Mutating a minibinder against a Parasutterella acyl-CoA thioesterase

A tyrosine on a beta strand marks this site on the acyl-CoA thioesterase from Parasutterella, whose sequence here may be just one domain. The strand mixes greasy and charged side chains, with helices and loops nearby.

Target: MITLSIDTVFTENSWTVSSVMTPSFHDTDPMGVVWHGNYLRVFESVREALFHAIDYGYQTMTASGYIWPVVDVKIKYCQPWMLEEKAKVTAEIIEHENRLKIRYCIVRLSDGKTLTKSEITHMAFDIHRKEALFVSPKIFLEKLKKASQS

Starting 63-residue minibinder: GGEYWQNFRVDIRVEGDDEPPRVTLKVRSESGYSEAELEAEVDDPAELAAAIERLILELLDRQ

Backbone model:
Amino acid sequence: MITLSIDTVFTENSWTVSSVMTPSFHDTDPMGVVWHGNYLRVFESVREALFHAIDYGYQTMTASGYIWPVVDVKIKYCQPWMLEEKAKVTAEIIEHENRLKIRYCIVRLSDGKTLTKSEITHMAFDIHRKEALFVSPKIFLEKLKKASQS
Amino acid sequence: GGEYWQNFRVDIRVEGDDEPPRVTLKVRSESGYSEAELEAEVDDPAELAAAIERLILELLDRQ
Repeated sequence: MITLSIDTVFTENSWTVSSVMTPSFHDTDPMGVVWHGNYLRVFESVREALFHAIDYGYQTMTASGYIWPVVDVKIKYCQPWMLEEKAKVTAEIIEHENRLKIRYCIVRLSDGKTLTKSEITHMAFDIHRKEALFVSPKIFLEKLKKASQS
Repeated sequence: GGEYWQNFRVDIRVEGDDEPPRVTLKVRSESGYSEAELEAEVDDPAELAAAIERLILELLDRQ
């Protein structure tokens, strides 16, 4: 994927990152259609941008003793995403206190059509205690609160 | 008809009376046409996120 822009919108209790992207021929099958394996990588890239924007990147979270494995993925493919079609990919945190749930949407810029919708759920996992957490770690919640105050 | 969906659910289990306890993954996929499942044991809990991604990608390749 070629990233053309990244934009963040943080308000009280709202954390959204959007990115304009376009597929290259390496992202597509022989028909020029983005293959389904690449959507998870697209979502990961905007999720990484979101984590970076709240000062909670991989090194910060792991140094505090946590990781955020995926526990649920829901993807709906509404229309194919074709080679060279510019689209806006949006990641919005919709739950954060017990699970981290992020809603994704991919919208083609040329006609405003929704190409893909997804919700991905993560659960905090304590690396040292080897246990899943049913309440999000305080460090994560503090990072979200601090980011929404800027 | 145009819409097509895929769901993945990940079960992380920590079990065993021995030290260290065993960490296992079960990843189940569901689409409009099929269901599939993969399992793996994870030696290092820090590798859980990468292991889950590999299993999901493998399930996607089965189509």

The structures were computed, and every verdict on binding is a prediction drawn from a modeled interface, with nothing measured.

Initially, the binder's first strand paired with the target's, with backbone hydrogen bonds from binder Y4, Q6, F8 and V10 to target Y77, I75, V73 and V71, respectively. The binder's helix lay against target G37, L40, I67, P69 and F125. Mutations below are always in the binder, and each candidate was made from, and compared with, the best design so far.

When Y4→I was introduced, the predicted verdict was a large impairment of binding. The tyrosine had rested against target H36 and Y77, and with isoleucine no reliable bound arrangement emerged. The broad aromatic ring probably anchored this end of the strand in a way the smaller, branched side chain could not.

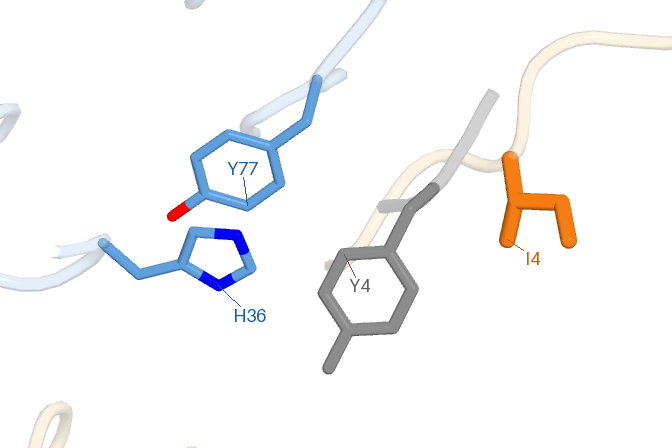
Y4→I beside target H36 and Y77, with the old side chain gray, the new one orange and target residues blue. These views use one predicted model apiece and draw its polar contacts as dashes; only those that persist from model to model count as bonds in the text.

Following L48→H + I52→V, the binder was predicted to hold far less tightly. Leucine had nestled against target I67 and F125, whereas histidine only grazed I67 and P69. Binder position 52 traded target P69 for V70. A polar ring and a shortened neighbor plausibly suited this greasy patch poorly, though their effects could not be separated.

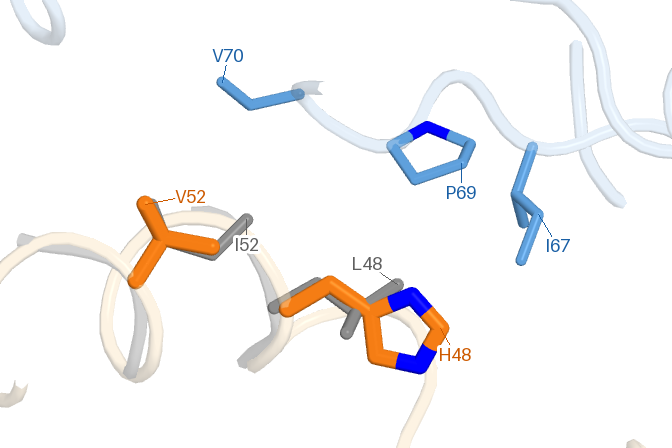
L48→H + I52→V near target I67, P69 and V70, with the old binder laid onto the new pose.

With W5→M + R9→N, modeled binding was left essentially unchanged. Methionine leaned on target K76, which tryptophan had only brushed. Asparagine replaced the salt bridge to target D72 with a hydrogen bond and removed a positive charge near target K74, so losses and gains may have canceled. The pair was not kept.

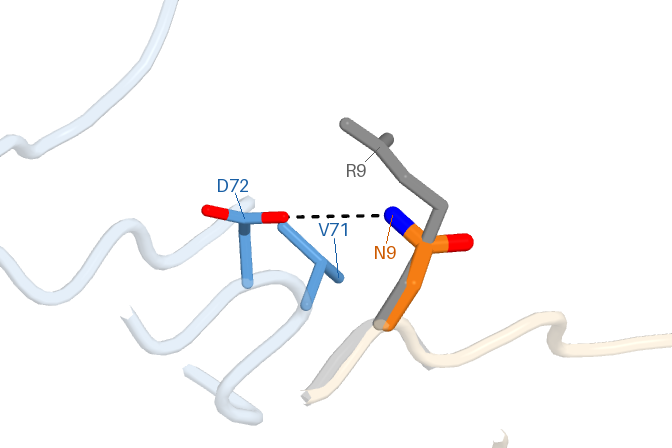
R9→N beside target V71 and D72.

V10→W greatly weakened predicted binding. Valine had fitted against target V70 and V71 within the strand pairing, and the tryptophan candidate could not be placed with confidence. The bulky indole likely had no room where the backbones needed to meet.

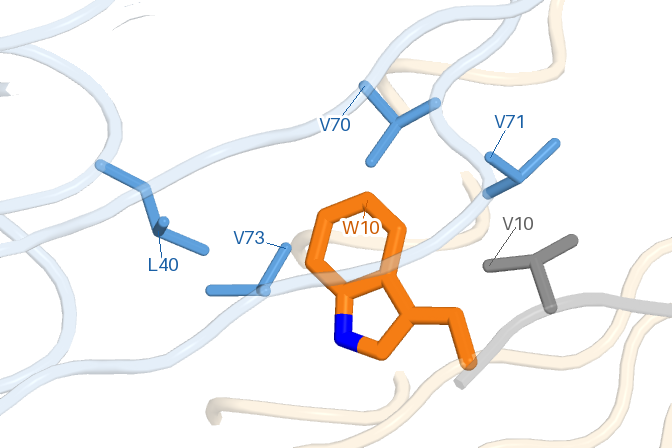
V10→W among target L40, V70, V71 and V73.

For V14→N + I56→V, computed binding went sharply downward. Asparagine hydrogen-bonded to the backbone of target K130 but gave up valine's packing against F125 and K130. The shorter residue at binder position 56 still reached target L40. Reduced nonpolar coverage at either place could have been responsible.

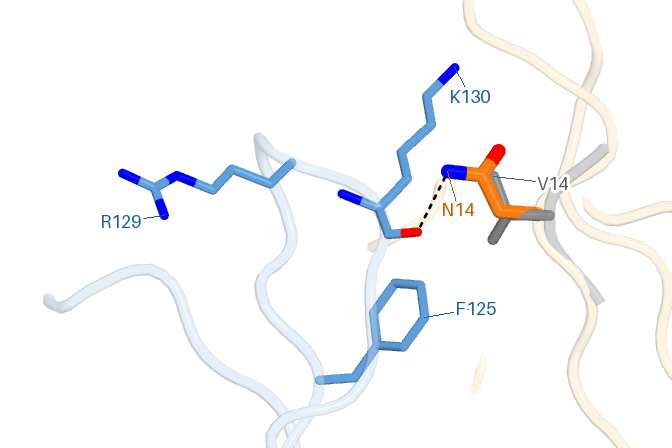
V14→N near target F125, R129 and K130.

When N7→W + V10→W was introduced, the verdict was severe impairment of predicted binding. The original residues had touched target K74 and the V70–V71 stretch, respectively, but this candidate gave no dependable complex. Tryptophan at binder position 10 had done that alone, so little could be learned about position 7.

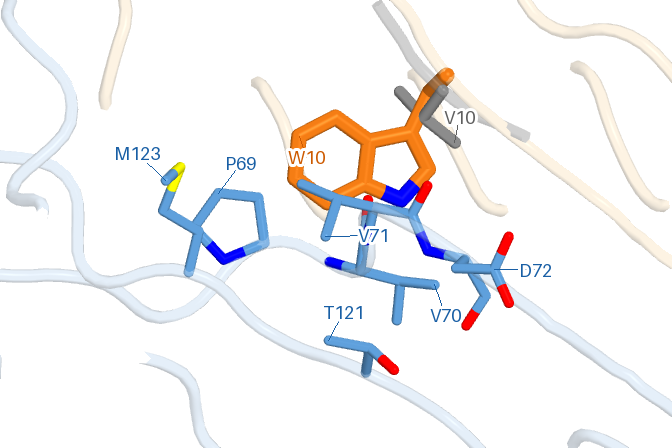
V10→W laid onto the earlier design's pose, near target P69, V70, V71, D72, T121 and M123.

Following N7→H + A49→P, the binder was expected to bind more tightly, and this became the best design so far. Histidine kept asparagine's contact with target K74 and added packing and a hydrogen bond to target D72, while binder R9 lost its salt bridge there. Proline lightly touched target I67 and P69, where alanine had made no lasting contact, and binder P45 and I52 gained packing against target F125 and V70, respectively. The gain might have come from histidine's longer polar reach, a resettled helix, or both.

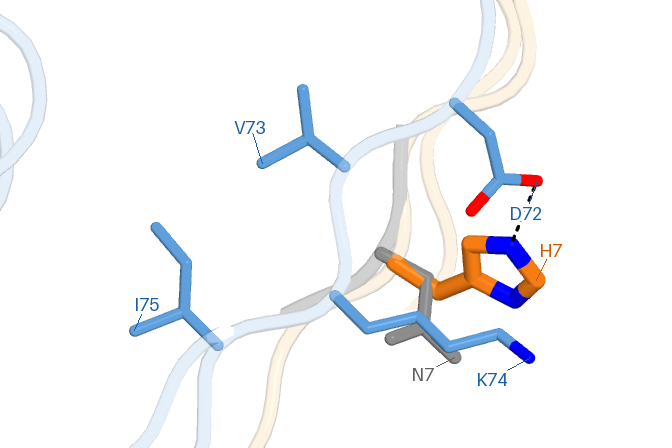
N7→H across from target D72, V73, K74 and I75.

When E53→A + L60→K went into that new design, predicted binding was weakened. Alanine removed a salt bridge to target R41, along with a like-charge approach to target E44. Lysine met target H36 and hydrogen-bonded to Y77, where leucine had only skimmed the surface. Those gains perhaps failed to repay the lost bridge or the cost of partly burying a charge.

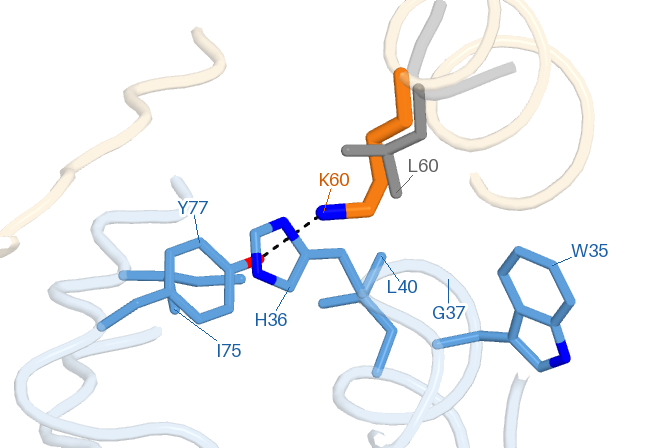
L60→K near target W35, H36, G37, L40, I75 and Y77.

I56→M improved modeled binding and was carried forward. Both side chains lay against target L40, and binder Q6 lost its hydrogen bond to target Y77, so the contacts alone did not explain the gain. The longer, more flexible methionine may have fitted the nonpolar surface more comfortably.

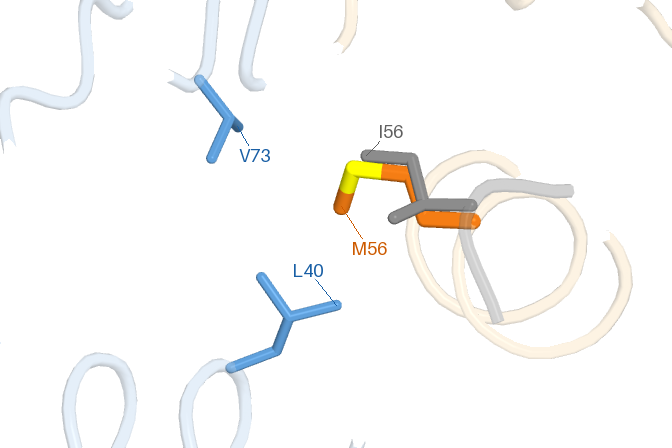
I56→M beside target L40 and V73.

For Q6→F, the direction of predicted binding was downward. Phenylalanine preserved the backbone bond to target I75 and the contact with Y77, while binder P49 lost its packing against target I67. That loss also occurred in neutral candidates, leaving the cause unclear. A rigid ring may have suited this spot less well than flexible, polar glutamine.

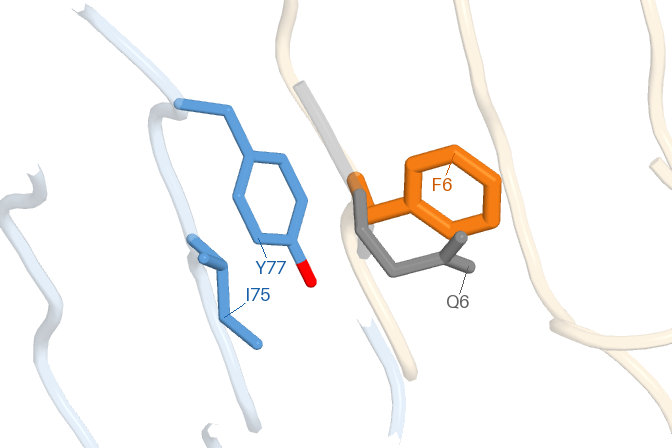
Q6→F beside target I75 and Y77.

When W5→E was introduced, the computed verdict was no real change in binding. Tryptophan had hardly engaged target I75, K76 or Y77. Glutamate lay against K76 but formed no salt bridge despite the opposite charge, suggesting a peripheral position. Tryptophan stayed.

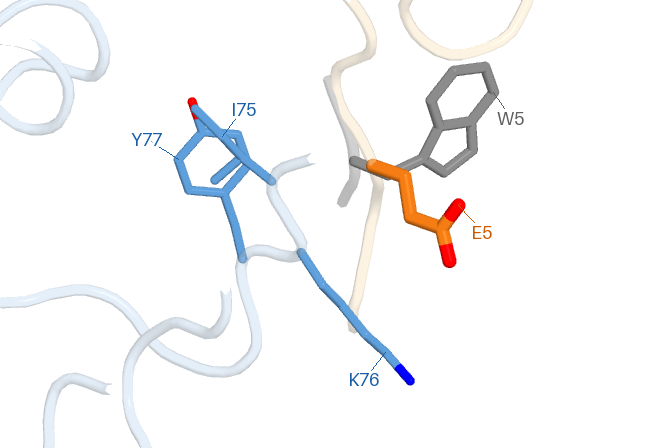
W5→E alongside target I75, K76 and Y77.

Following D61→A, the binder was predicted to hold about as tightly as the best design so far, which was retained. Aspartate and alanine each made only glancing contact with target W35, so the charge apparently contributed little.

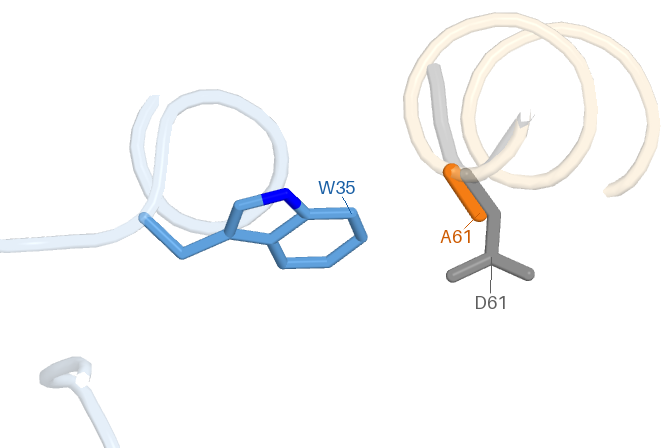
D61→A near target W35.

With L48→I, expected binding was left much the same, and leucine remained. Isoleucine kept target I67 and F125 and added P69. Binder E53 regained its bridge to target R41, but binder P45 and I52 lost packing. This looked like a redistribution of contacts around an equally greasy side chain.

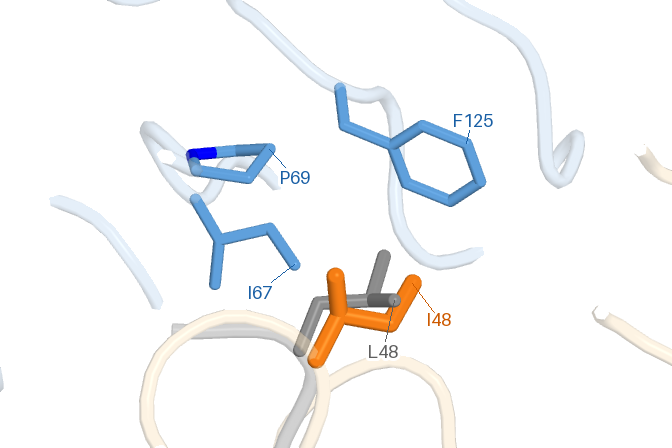
L48→I among target I67, P69 and F125.

V10→Y weakened predicted binding by a wide margin. Tyrosine retained valine's contacts with target V70 and V71, including the backbone bond, so those did not account for the drop. Taken with the tryptophan result, it suggested that a large aromatic ring crowded this position.

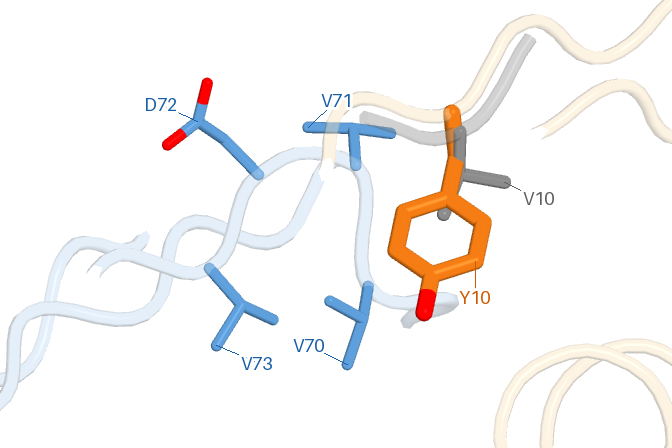
V10→Y beside target V70, V71, D72 and V73.

For D18→P, modeled binding showed no clear movement either way, and the mutation was dropped. Neither residue made sustained contact with the target from this binder loop, which probably explained the indifference.

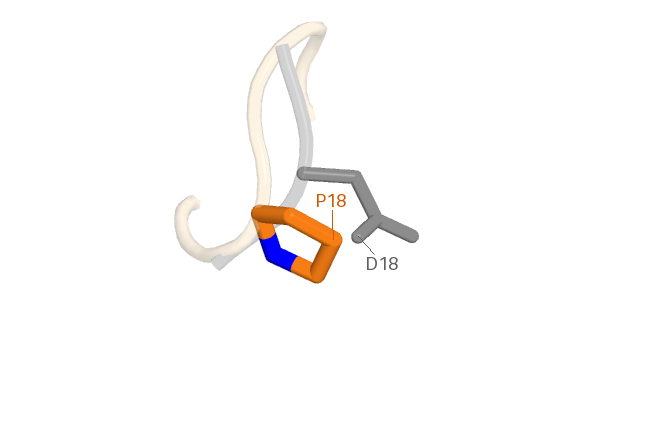
D18→P, with no target residue close enough to be drawn.

When H7→N + M56→I was introduced, the verdict was impaired binding in the prediction. These reversions removed the hydrogen bond to target D72, kept the contacts with target K74 and L40, and restored binder Q6's bond to target Y77. The result agreed with methionine's earlier benefit but did not isolate any contribution from histidine.

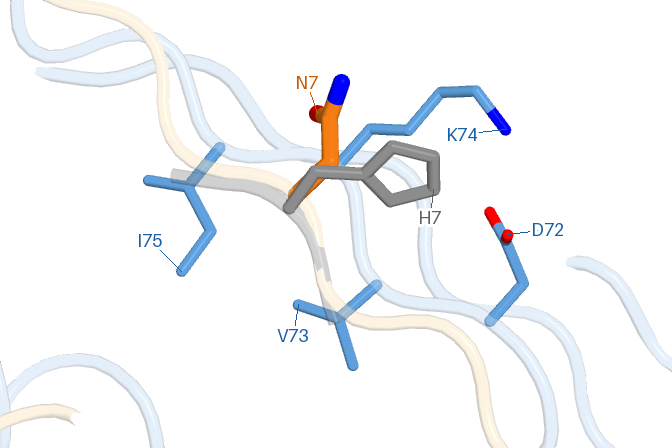
H7→N opposite target D72, V73, K74 and I75.

Following D61→L, the binder was expected to bind about as well as before, so aspartate stayed. Leucine settled against target W35, which aspartate had scarcely reached, while binder P49 lost packing with target I67. Extra nonpolar contact at this end of the helix seemed to offer little net benefit.

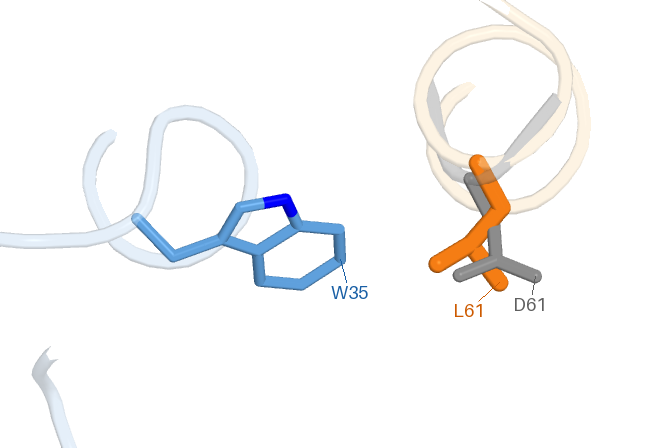
D61→L beside target W35.

When V14→A entered the best design so far, computed binding was essentially unaltered, and valine was kept. Alanine still touched target K130 but no longer F125. That contact thus appeared dispensable, hinting that the earlier drop with V14→N + I56→V came from asparagine's polarity, the shortening at position 56, or both.

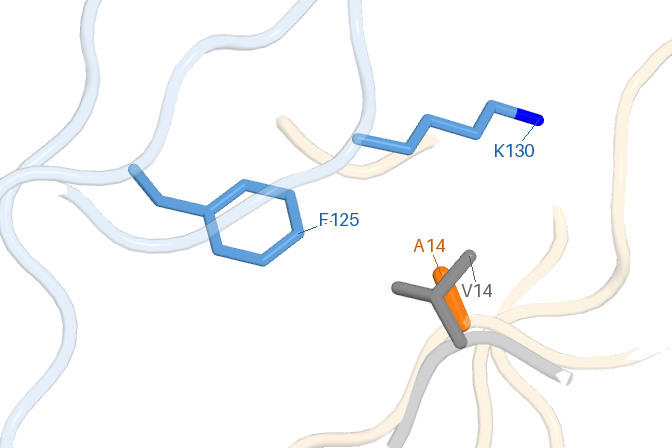
V14→A near target F125 and K130.

F8→V weakened predicted binding. Valine maintained the backbone bond and packing with target V73, while the helix contacts shifted: binder M56 took over target V70 from I52, and binder L60 met target L40. The smaller side chain probably left space that these adjustments could not fully fill.

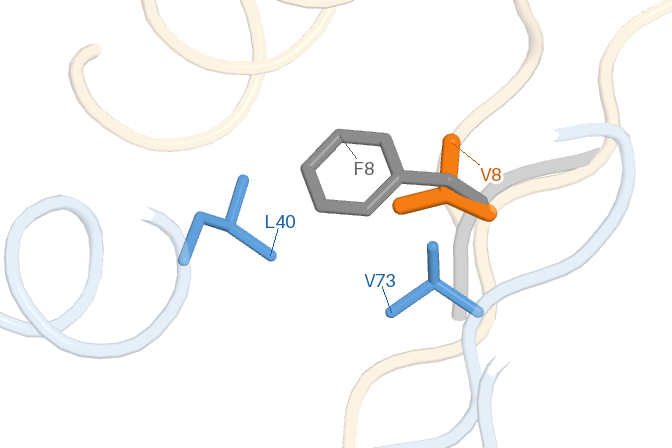
F8→V beside target L40 and V73.

The best design overall carried N7→H + A49→P + I56→M. It was predicted to bind better than the start, and its interface was modeled with confidence.

Final sequence: GGEYWQHFRVDIRVEGDDEPPRVTLKVRSESGYSEAELEAEVDDPAELPAAIERLMLELLDRQ

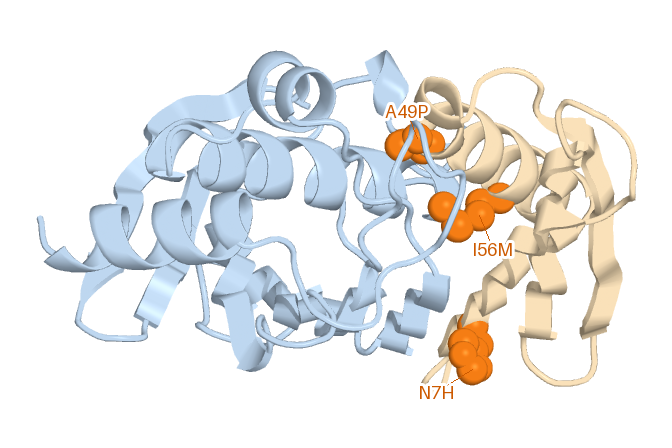
The whole final complex, with the target pale blue, the binder pale orange and side chains that differ from the start as orange spheres.

The predictions favored a binder strand paired along target V71 to Y77, with side chains sized to each spot: tyrosine at binder position 4 against target H36 and Y77, glutamine at 6, a large hydrophobe at 8 against target V73, and a compact valine at 10. On the helix, they favored leucine or isoleucine at 48 against target I67 and F125, and methionine at 56 against target L40. Histidine at 7, bonding to target D72, and proline at 49 were supported only as a pair. Binder positions 5, 9, 18 and 61 tolerated what was tried, and 14 accepted alanine.

The clearest things to avoid were large aromatics at binder position 10, small branched replacements for the rings at 4 and 8, and phenylalanine at 6. The predictions also disfavored combinations that put polar residues at 14 or 48 while shortening helix hydrophobes, and the loss of binder E53 together with lysine at 60.